Side-chain changes in a minibinder against universal stress protein

A proline lies in the middle of this site on universal stress protein, just ahead of an exposed strand edge and flanked by leucines and lysines. The binder is a 63-residue minibinder that meets the site with its sheet, a helix and nearby loops. Every structure here is computed, and each verdict on binding comes from assessing a predicted interface rather than from measurement.

Target sequence: MLKRILIAVDGSDHAHKALEQAVVLAESLKQPASLIIVHVNPSISLNEPALGVDLEARIAEEGQHIIQPVNELLAARSVHYETLLIAGDPVNEICRVAKDRSCDLIVMGTAGKSMLAEIVVGSVSHGVLKHAGCPVITVK

Starting binder sequence: NRPTLYIPYNIDVKKEDATEKVIEEKLNLLLSIISDFEGVEAGPPQIFEEDDGYILRYDLKIN

Here is the predicted structure of the unmutated complex.
Amino acid sequence: MLKRILIAVDGSDHAHKALEQAVVLAESLKQPASLIIVHVNPSISLNEPALGVDLEARIAEEGQHIIQPVNELLAARSVHYETLLIAGDPVNEICRVAKDRSCDLIVMGTAGKSMLAEIVVGSVSHGVLKHAGCPVITVK
Amino acid sequence: NRPTLYIPYNIDVKKEDATEKVIEEKLNLLLSIISDFEGVEAGPPQIFEEDDGYILRYDLKIN
């Protein structure tokens, strides 16, 4: 029985679509599950805050524009959710959170297929699939 | 009329673990999880061989 669903968001249109579909999917569950909305920011360098810059504040500021649409989408819904803003490698951090929080399912966006889709087929989503201990839904 | 949406639903099996029994167990796990949803149907199982294992997949139809 599904209890916790991780939804990975990166601010792209694909991630927003994946979030919408993940919410529809969660609402179709026979028993309610909680959602963990995760954004991993790979751009924040741990060496940049040499002059006392608060890393947690920088993560929050750079993640806020990604999380605000999440809050707007879920404001009218009867779903339990929390949001996590993390710096680091997306594949490693998504898989770590899924394991640490005992998530039963991961939902994330991916690029659509084309002649070049194999090159751009969402290296993050493929990496998560290969390293996660639970099933993964990819939304186009 | 609402368009039909098909969503890939996958799990990985490492090559060192890939016996017929483990593959069947993982496919059954995927189906058991799908049964927790109302209005979700699964297409036929798909098995893709990769260099380091297999990807087991269903395409889900959400109503």

Each variant is made from, and compared with, the best design so far, called the working design.

1. Q: What does F37M, in the loop after the binder's helix, do? A: Predicted binding is much weaker. The phenylalanine rests against target L2, L25 and L29, whereas the methionine variant cannot be placed on the target with confidence. A flexible chain, though hydrophobic, probably fills this leucine patch less well than a broad, rigid ring.

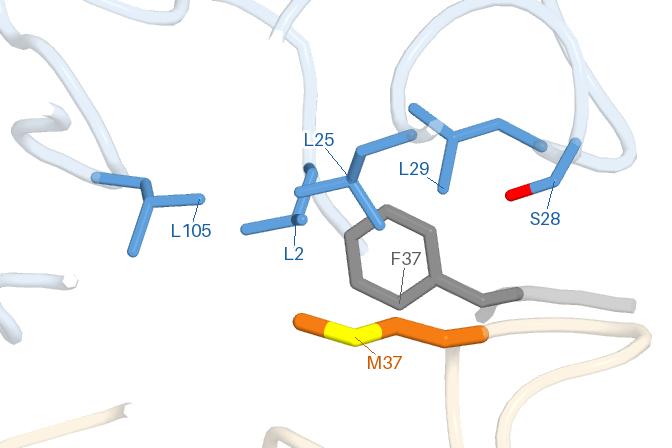
F37M is shown near target L2, L25 and L29, with the old side chain gray, the new one orange and target residues blue. In every panel, a dashed line is a polar contact in that particular model; the text counts only contacts that most of the models share.

2. Q: How does E38W, next along that loop, fare? A: It gives far weaker predicted binding. Glutamate lies against target K30, and its backbone hydrogen-bonds to the backbone of target S28. With tryptophan, no reliable bound arrangement emerges. The bulky ring may be hard to accommodate where the main chains come so close.

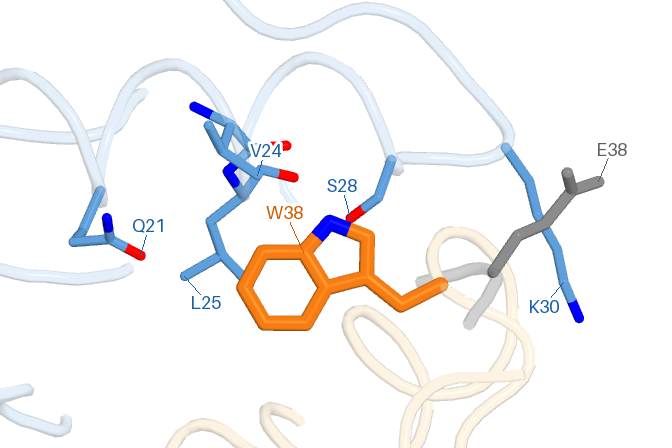
E38W, laid onto the earlier design's pose, appears beside target V24, S28 and K30.

3. Q: What follows from L60V in the binder's fourth strand? A: Modelled binding is weaker. Leucine only grazes target I137, and the shorter valine keeps no consistent contact, although binder D36 gains a hydrogen bond to the backbone of target M1. Such small changes do not clearly explain the result.

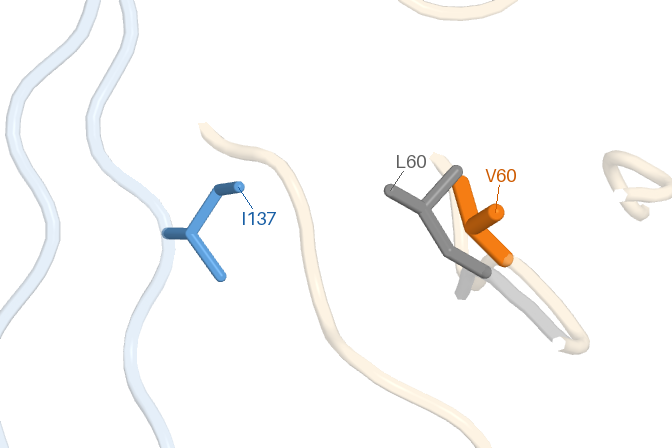
L60V is shown with target I137.

4. Q: What happens with D12L in the binder's first strand? A: Binding is predicted to be weaker. Aspartate forms a salt bridge with target K130, while leucine simply packs against target L129 and K130. Elsewhere, binder L5, I7 and N10 gain contacts with target V24, L25 and T138 respectively, and binder E38 loses target K30. These mixed changes point to no single cause.

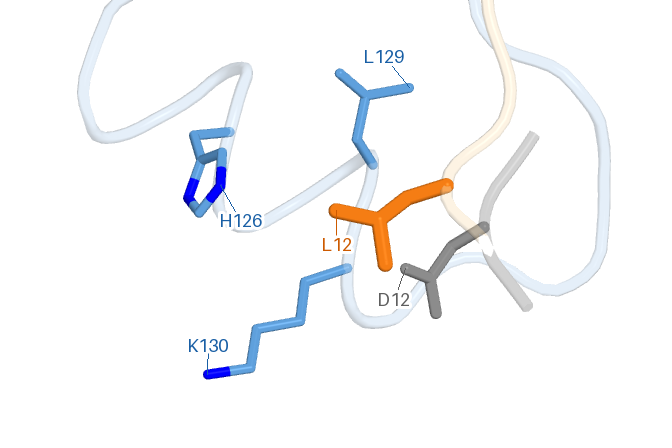
D12L appears alongside target H126, L129 and K130.

5. Q: And N10E, also in the first strand? A: Predicted binding is much stronger, and this variant becomes the working design. Both residues touch target L129 and share a backbone hydrogen bond with target V136. Around them, binder I11 gains target C134, binder L60 gains target I137, and binder I7 moves from target I137 to Q21. The longer, charged side chain may help seat the strand, but its own contacts do not explain the gain.

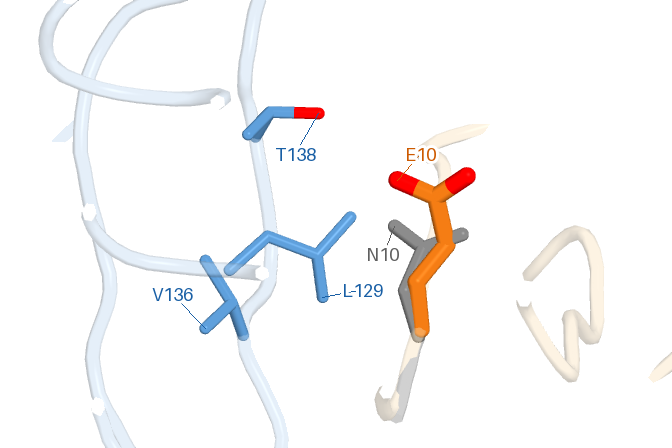
N10E is drawn with target L129, V136 and T138.

6. Q: With E10 in place, what does the neighbouring mutation Y9L do? A: Computed binding is stronger, so L9 is carried forward. Tyrosine spans target L105, P135 and I137, while leucine touches only I137. Binder I7 regains target I137 as binder L60 loses it, binder L29 reaches target P135, and binder D36 meets target M1. A smaller hydrophobic residue perhaps lets its surroundings settle closer.

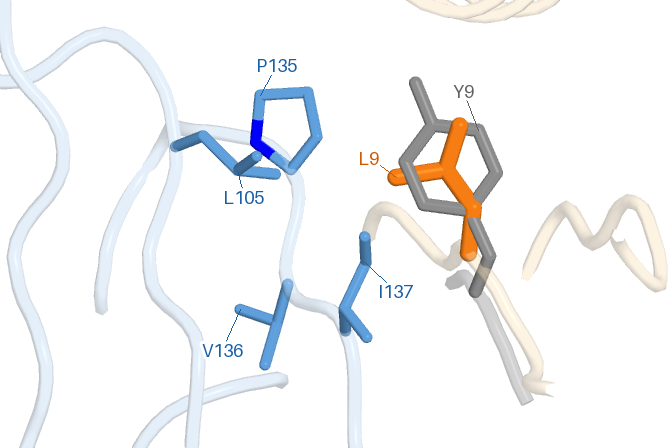
Y9L is shown beside target L105, P135 and I137.

7. Q: How does I11R, further along the same strand, compare? A: The prediction is for weaker binding. Isoleucine covers target C134 and P135, but arginine finds no lasting partner and the binder shifts. Binder T4 replaces P8 in backbone pairing with target T138, binder L5 takes over target I137 from I7 and L9, and binder Y6 meets target L129. A charge seems poorly suited to this nonpolar spot.

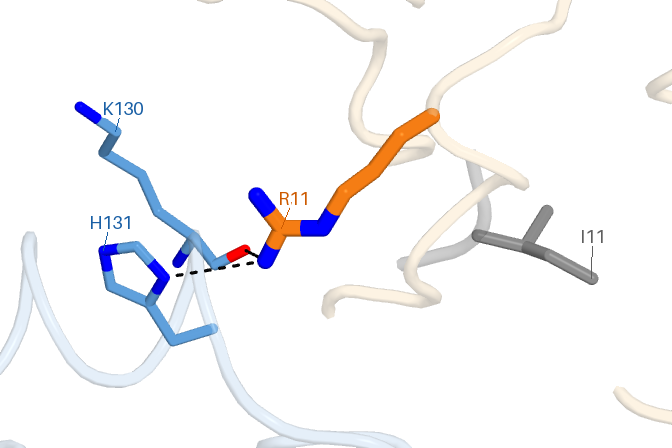
I11R is shown near target K130 and H131, with the old binder laid onto the new pose.

8. Q: What is the effect of E50V in the binder's third strand? A: Predicted binding is about the same, and the working design keeps E50. The glutamate's salt bridge to target K130 gives way to a glancing touch from valine. That bridge may be dispensable because binder D12 and D52 also pair with the lysine.

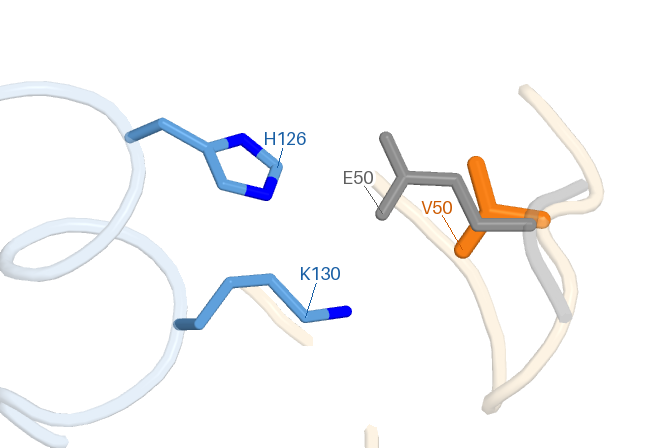
E50V appears with target H126 and K130.

9. Q: What comes of the loop mutation F37T? A: The variant is expected to bind more weakly. Phenylalanine contacts target L2, L25, S28 and L29 in the working design, but threonine reaches only L25, with which binder I62 also loses contact. A small, partly polar side chain probably leaves much of the patch uncovered.

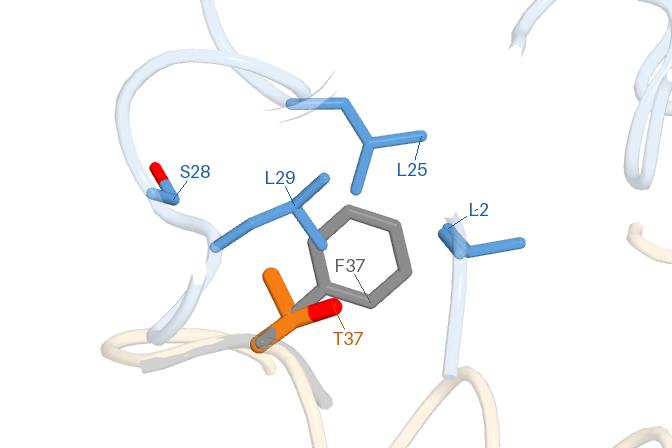
F37T is drawn among target L2, L25, S28 and L29.

10. Q: What about S35Y, near the end of the binder's helix? A: Modelled binding hardly changes, so S35 stays. Serine and tyrosine both hydrogen-bond to target K30 through the binder's backbone. Since that bond does not use the side chain, it makes sense that even a large replacement leaves it intact.

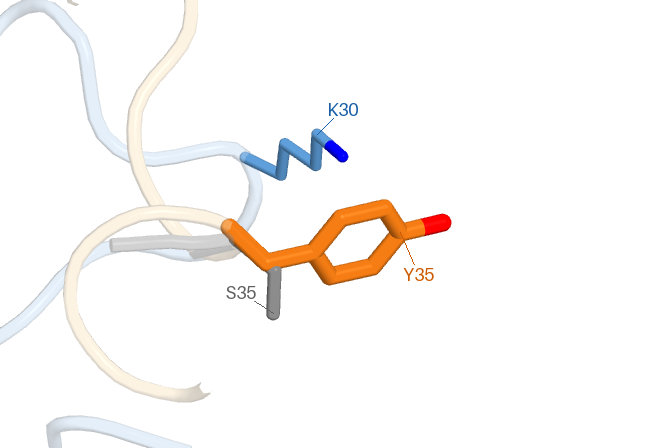
S35Y is shown next to target K30.

11. Q: How does the first strand respond to I11W? A: Predicted binding holds level, and the mutation is not kept. Tryptophan lies on target C134 and P135 as isoleucine does, although binder L29 loses target P135 and binder F37 loses target S28. Set beside the arginine variant, this suggests that the position accepts nonpolar bulk more readily than positive charge.

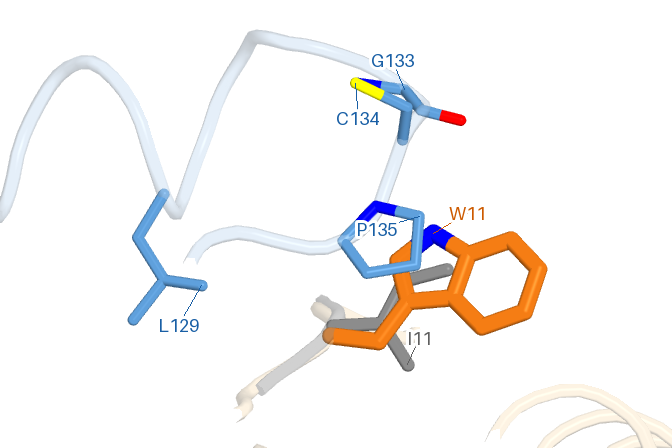
I11W appears beside target L129, C134 and P135.

12. Q: What does E50T do in the third strand? A: It leaves computed binding much as it is. Threonine offers target K130 a hydrogen bond in place of the salt bridge. With charged, polar and nonpolar residues all faring alike, this position appears to contribute little, and E50 remains.

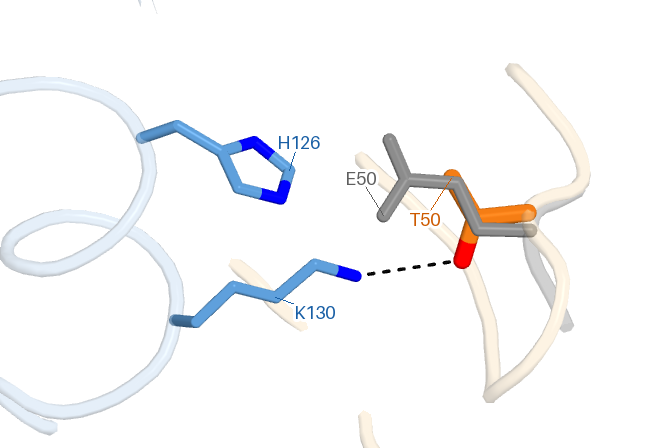
E50T is drawn with target H126 and K130.

13. Q: What happens with L30D in the binder's helix? A: Predicted binding becomes far weaker. Leucine presses against target P135, whereas aspartate holds no stable contact. The first strand suffers too: binder L9 leaves target I137, binder I11 leaves target C134, and binder D12 loses its salt bridge to target K130. Placing a charge in this hydrophobic region probably disturbs helix and strand together.

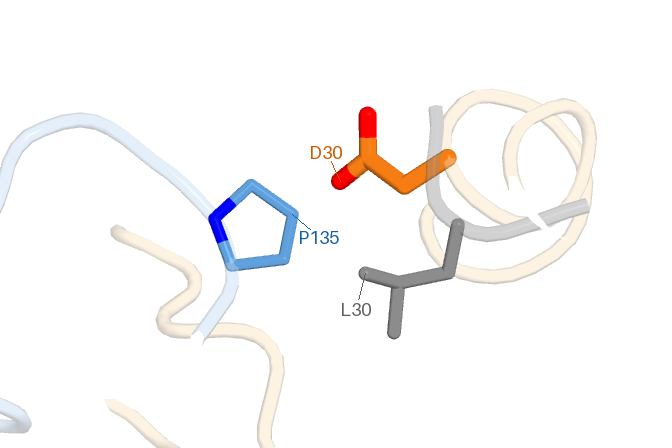
L30D is shown with target P135.

14. Q: How does the loop mutation E38Q turn out? A: There is no appreciable change in predicted binding, and E38 is retained. Glutamine preserves both the backbone hydrogen bond with target S28 and the packing against target K30. The negative charge thus seems unnecessary, which points to size or shape as the difficulty with tryptophan.

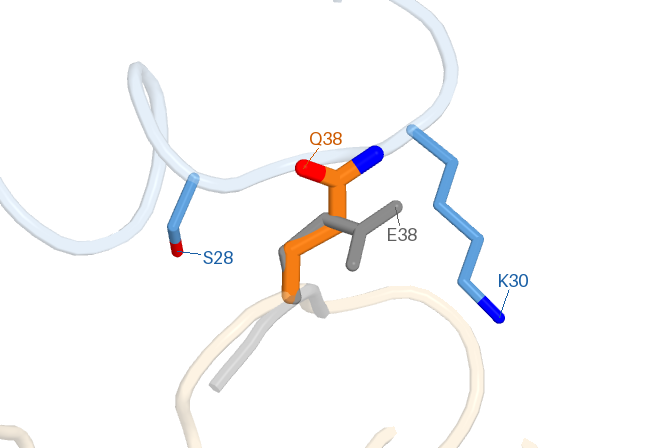
E38Q appears near target S28 and K30.

15. Q: And I55T, in the binder's fourth strand? A: Modelled binding is similar, leaving the working design as it is. Isoleucine rests on target L129, while threonine only brushes target L129 and K130. This hydrophobic contact is probably peripheral, since it can fade at no evident cost.

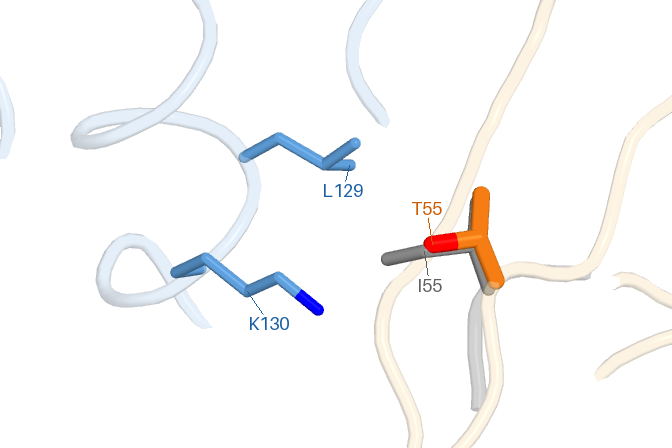
I55T is drawn beside target L129 and K130.

16. Q: What results from F37K in the loop after the helix? A: Much weaker binding is predicted. Lysine still touches target L25 and S28 and adds a hydrogen bond to S28, but it gives up target L2 and L29. Binder S35 loses its bond to target K30, and binder D36 loses its contacts with target M1 and L2. A charged tip apparently cannot stand in for a ring among these leucines.

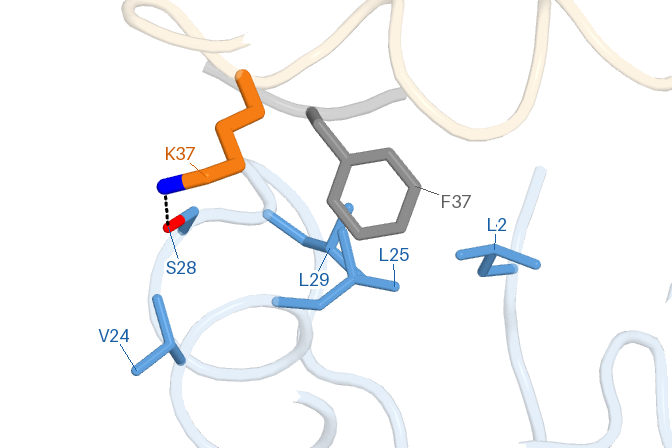
F37K is shown among target L2, L25, S28 and L29.

17. Q: What does I7V do in the first strand? A: It makes predicted binding stronger, and V7 joins the working design. Valine keeps the isoleucine's contact with target I137 and adds target V139. Binder L5 gains target V24 and L25, while binder I62 loses target L25. Trimming the side chain may let this end of the strand lie closer to the target.

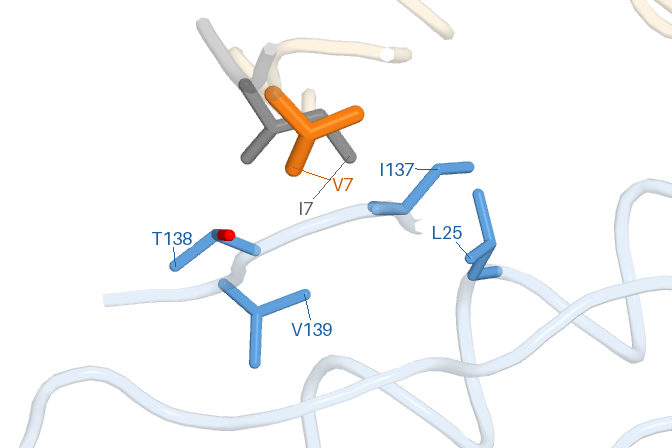
I7V appears with target L25, I137 and V139.

18. Q: How does D12Y, on the same strand, fare? A: Predicted binding is essentially unchanged, so D12 stays. Tyrosine packs against target L129 and K130, and the salt bridges from binder D12 and E50 to that lysine disappear. The ring may compensate in a way leucine does not, although both touch the same target residues, so the contacts leave the difference unexplained.

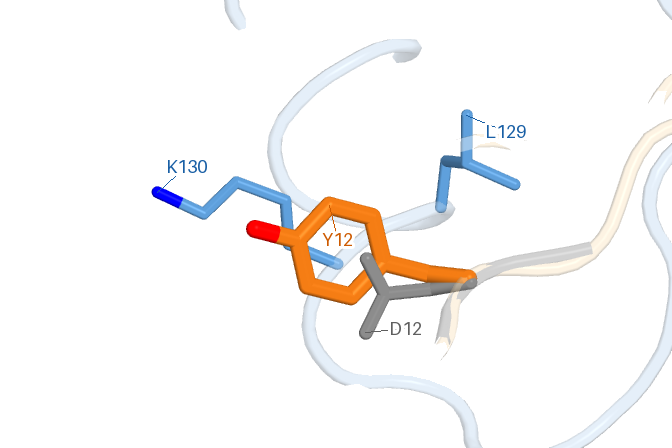
D12Y is drawn next to target L129 and K130.

The best design overall carries I7V, Y9L and N10E. Its interface is modelled with confidence, and its predicted binding is much stronger than that of the start.

Final binder sequence: NRPTLYVPLEIDVKKEDATEKVIEEKLNLLLSIISDFEGVEAGPPQIFEEDDGYILRYDLKIN

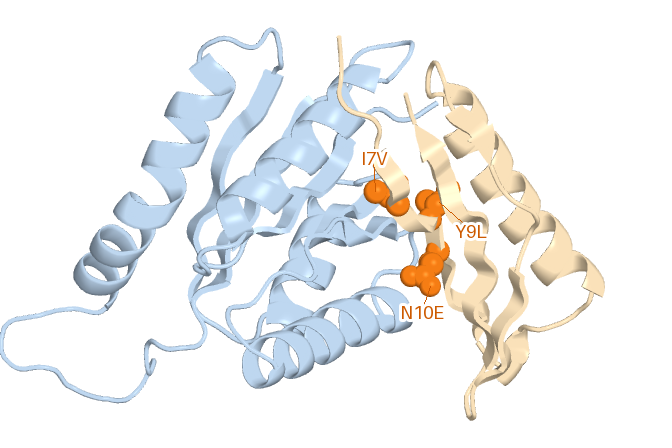
The whole final complex is shown with the target pale blue, the binder pale orange and the side chains that differ from the start as orange spheres.

For this target, the predictions favor a binder strand that pairs with the backbone at target V136 and presents modest hydrophobic side chains, binder V7 and L9, to the surface around target I137. They strongly prefer glutamate to asparagine at binder position 10, for reasons the contacts leave open. Target P135 is best met by nonpolar residues: isoleucine or tryptophan at binder position 11 and leucine at 30. The patch of target L2, L25 and L29 suits binder F37 better than any replacement tried.

The predictions count against arginine at binder position 11, aspartate at 30, and methionine, threonine or lysine at 37, as well as tryptophan at 38, leucine at 12 and valine at 60. Binder positions 35, 50 and 55 tolerate the changes tried, and individual salt bridges to target K130 appear to matter less than well-fitted hydrophobic packing.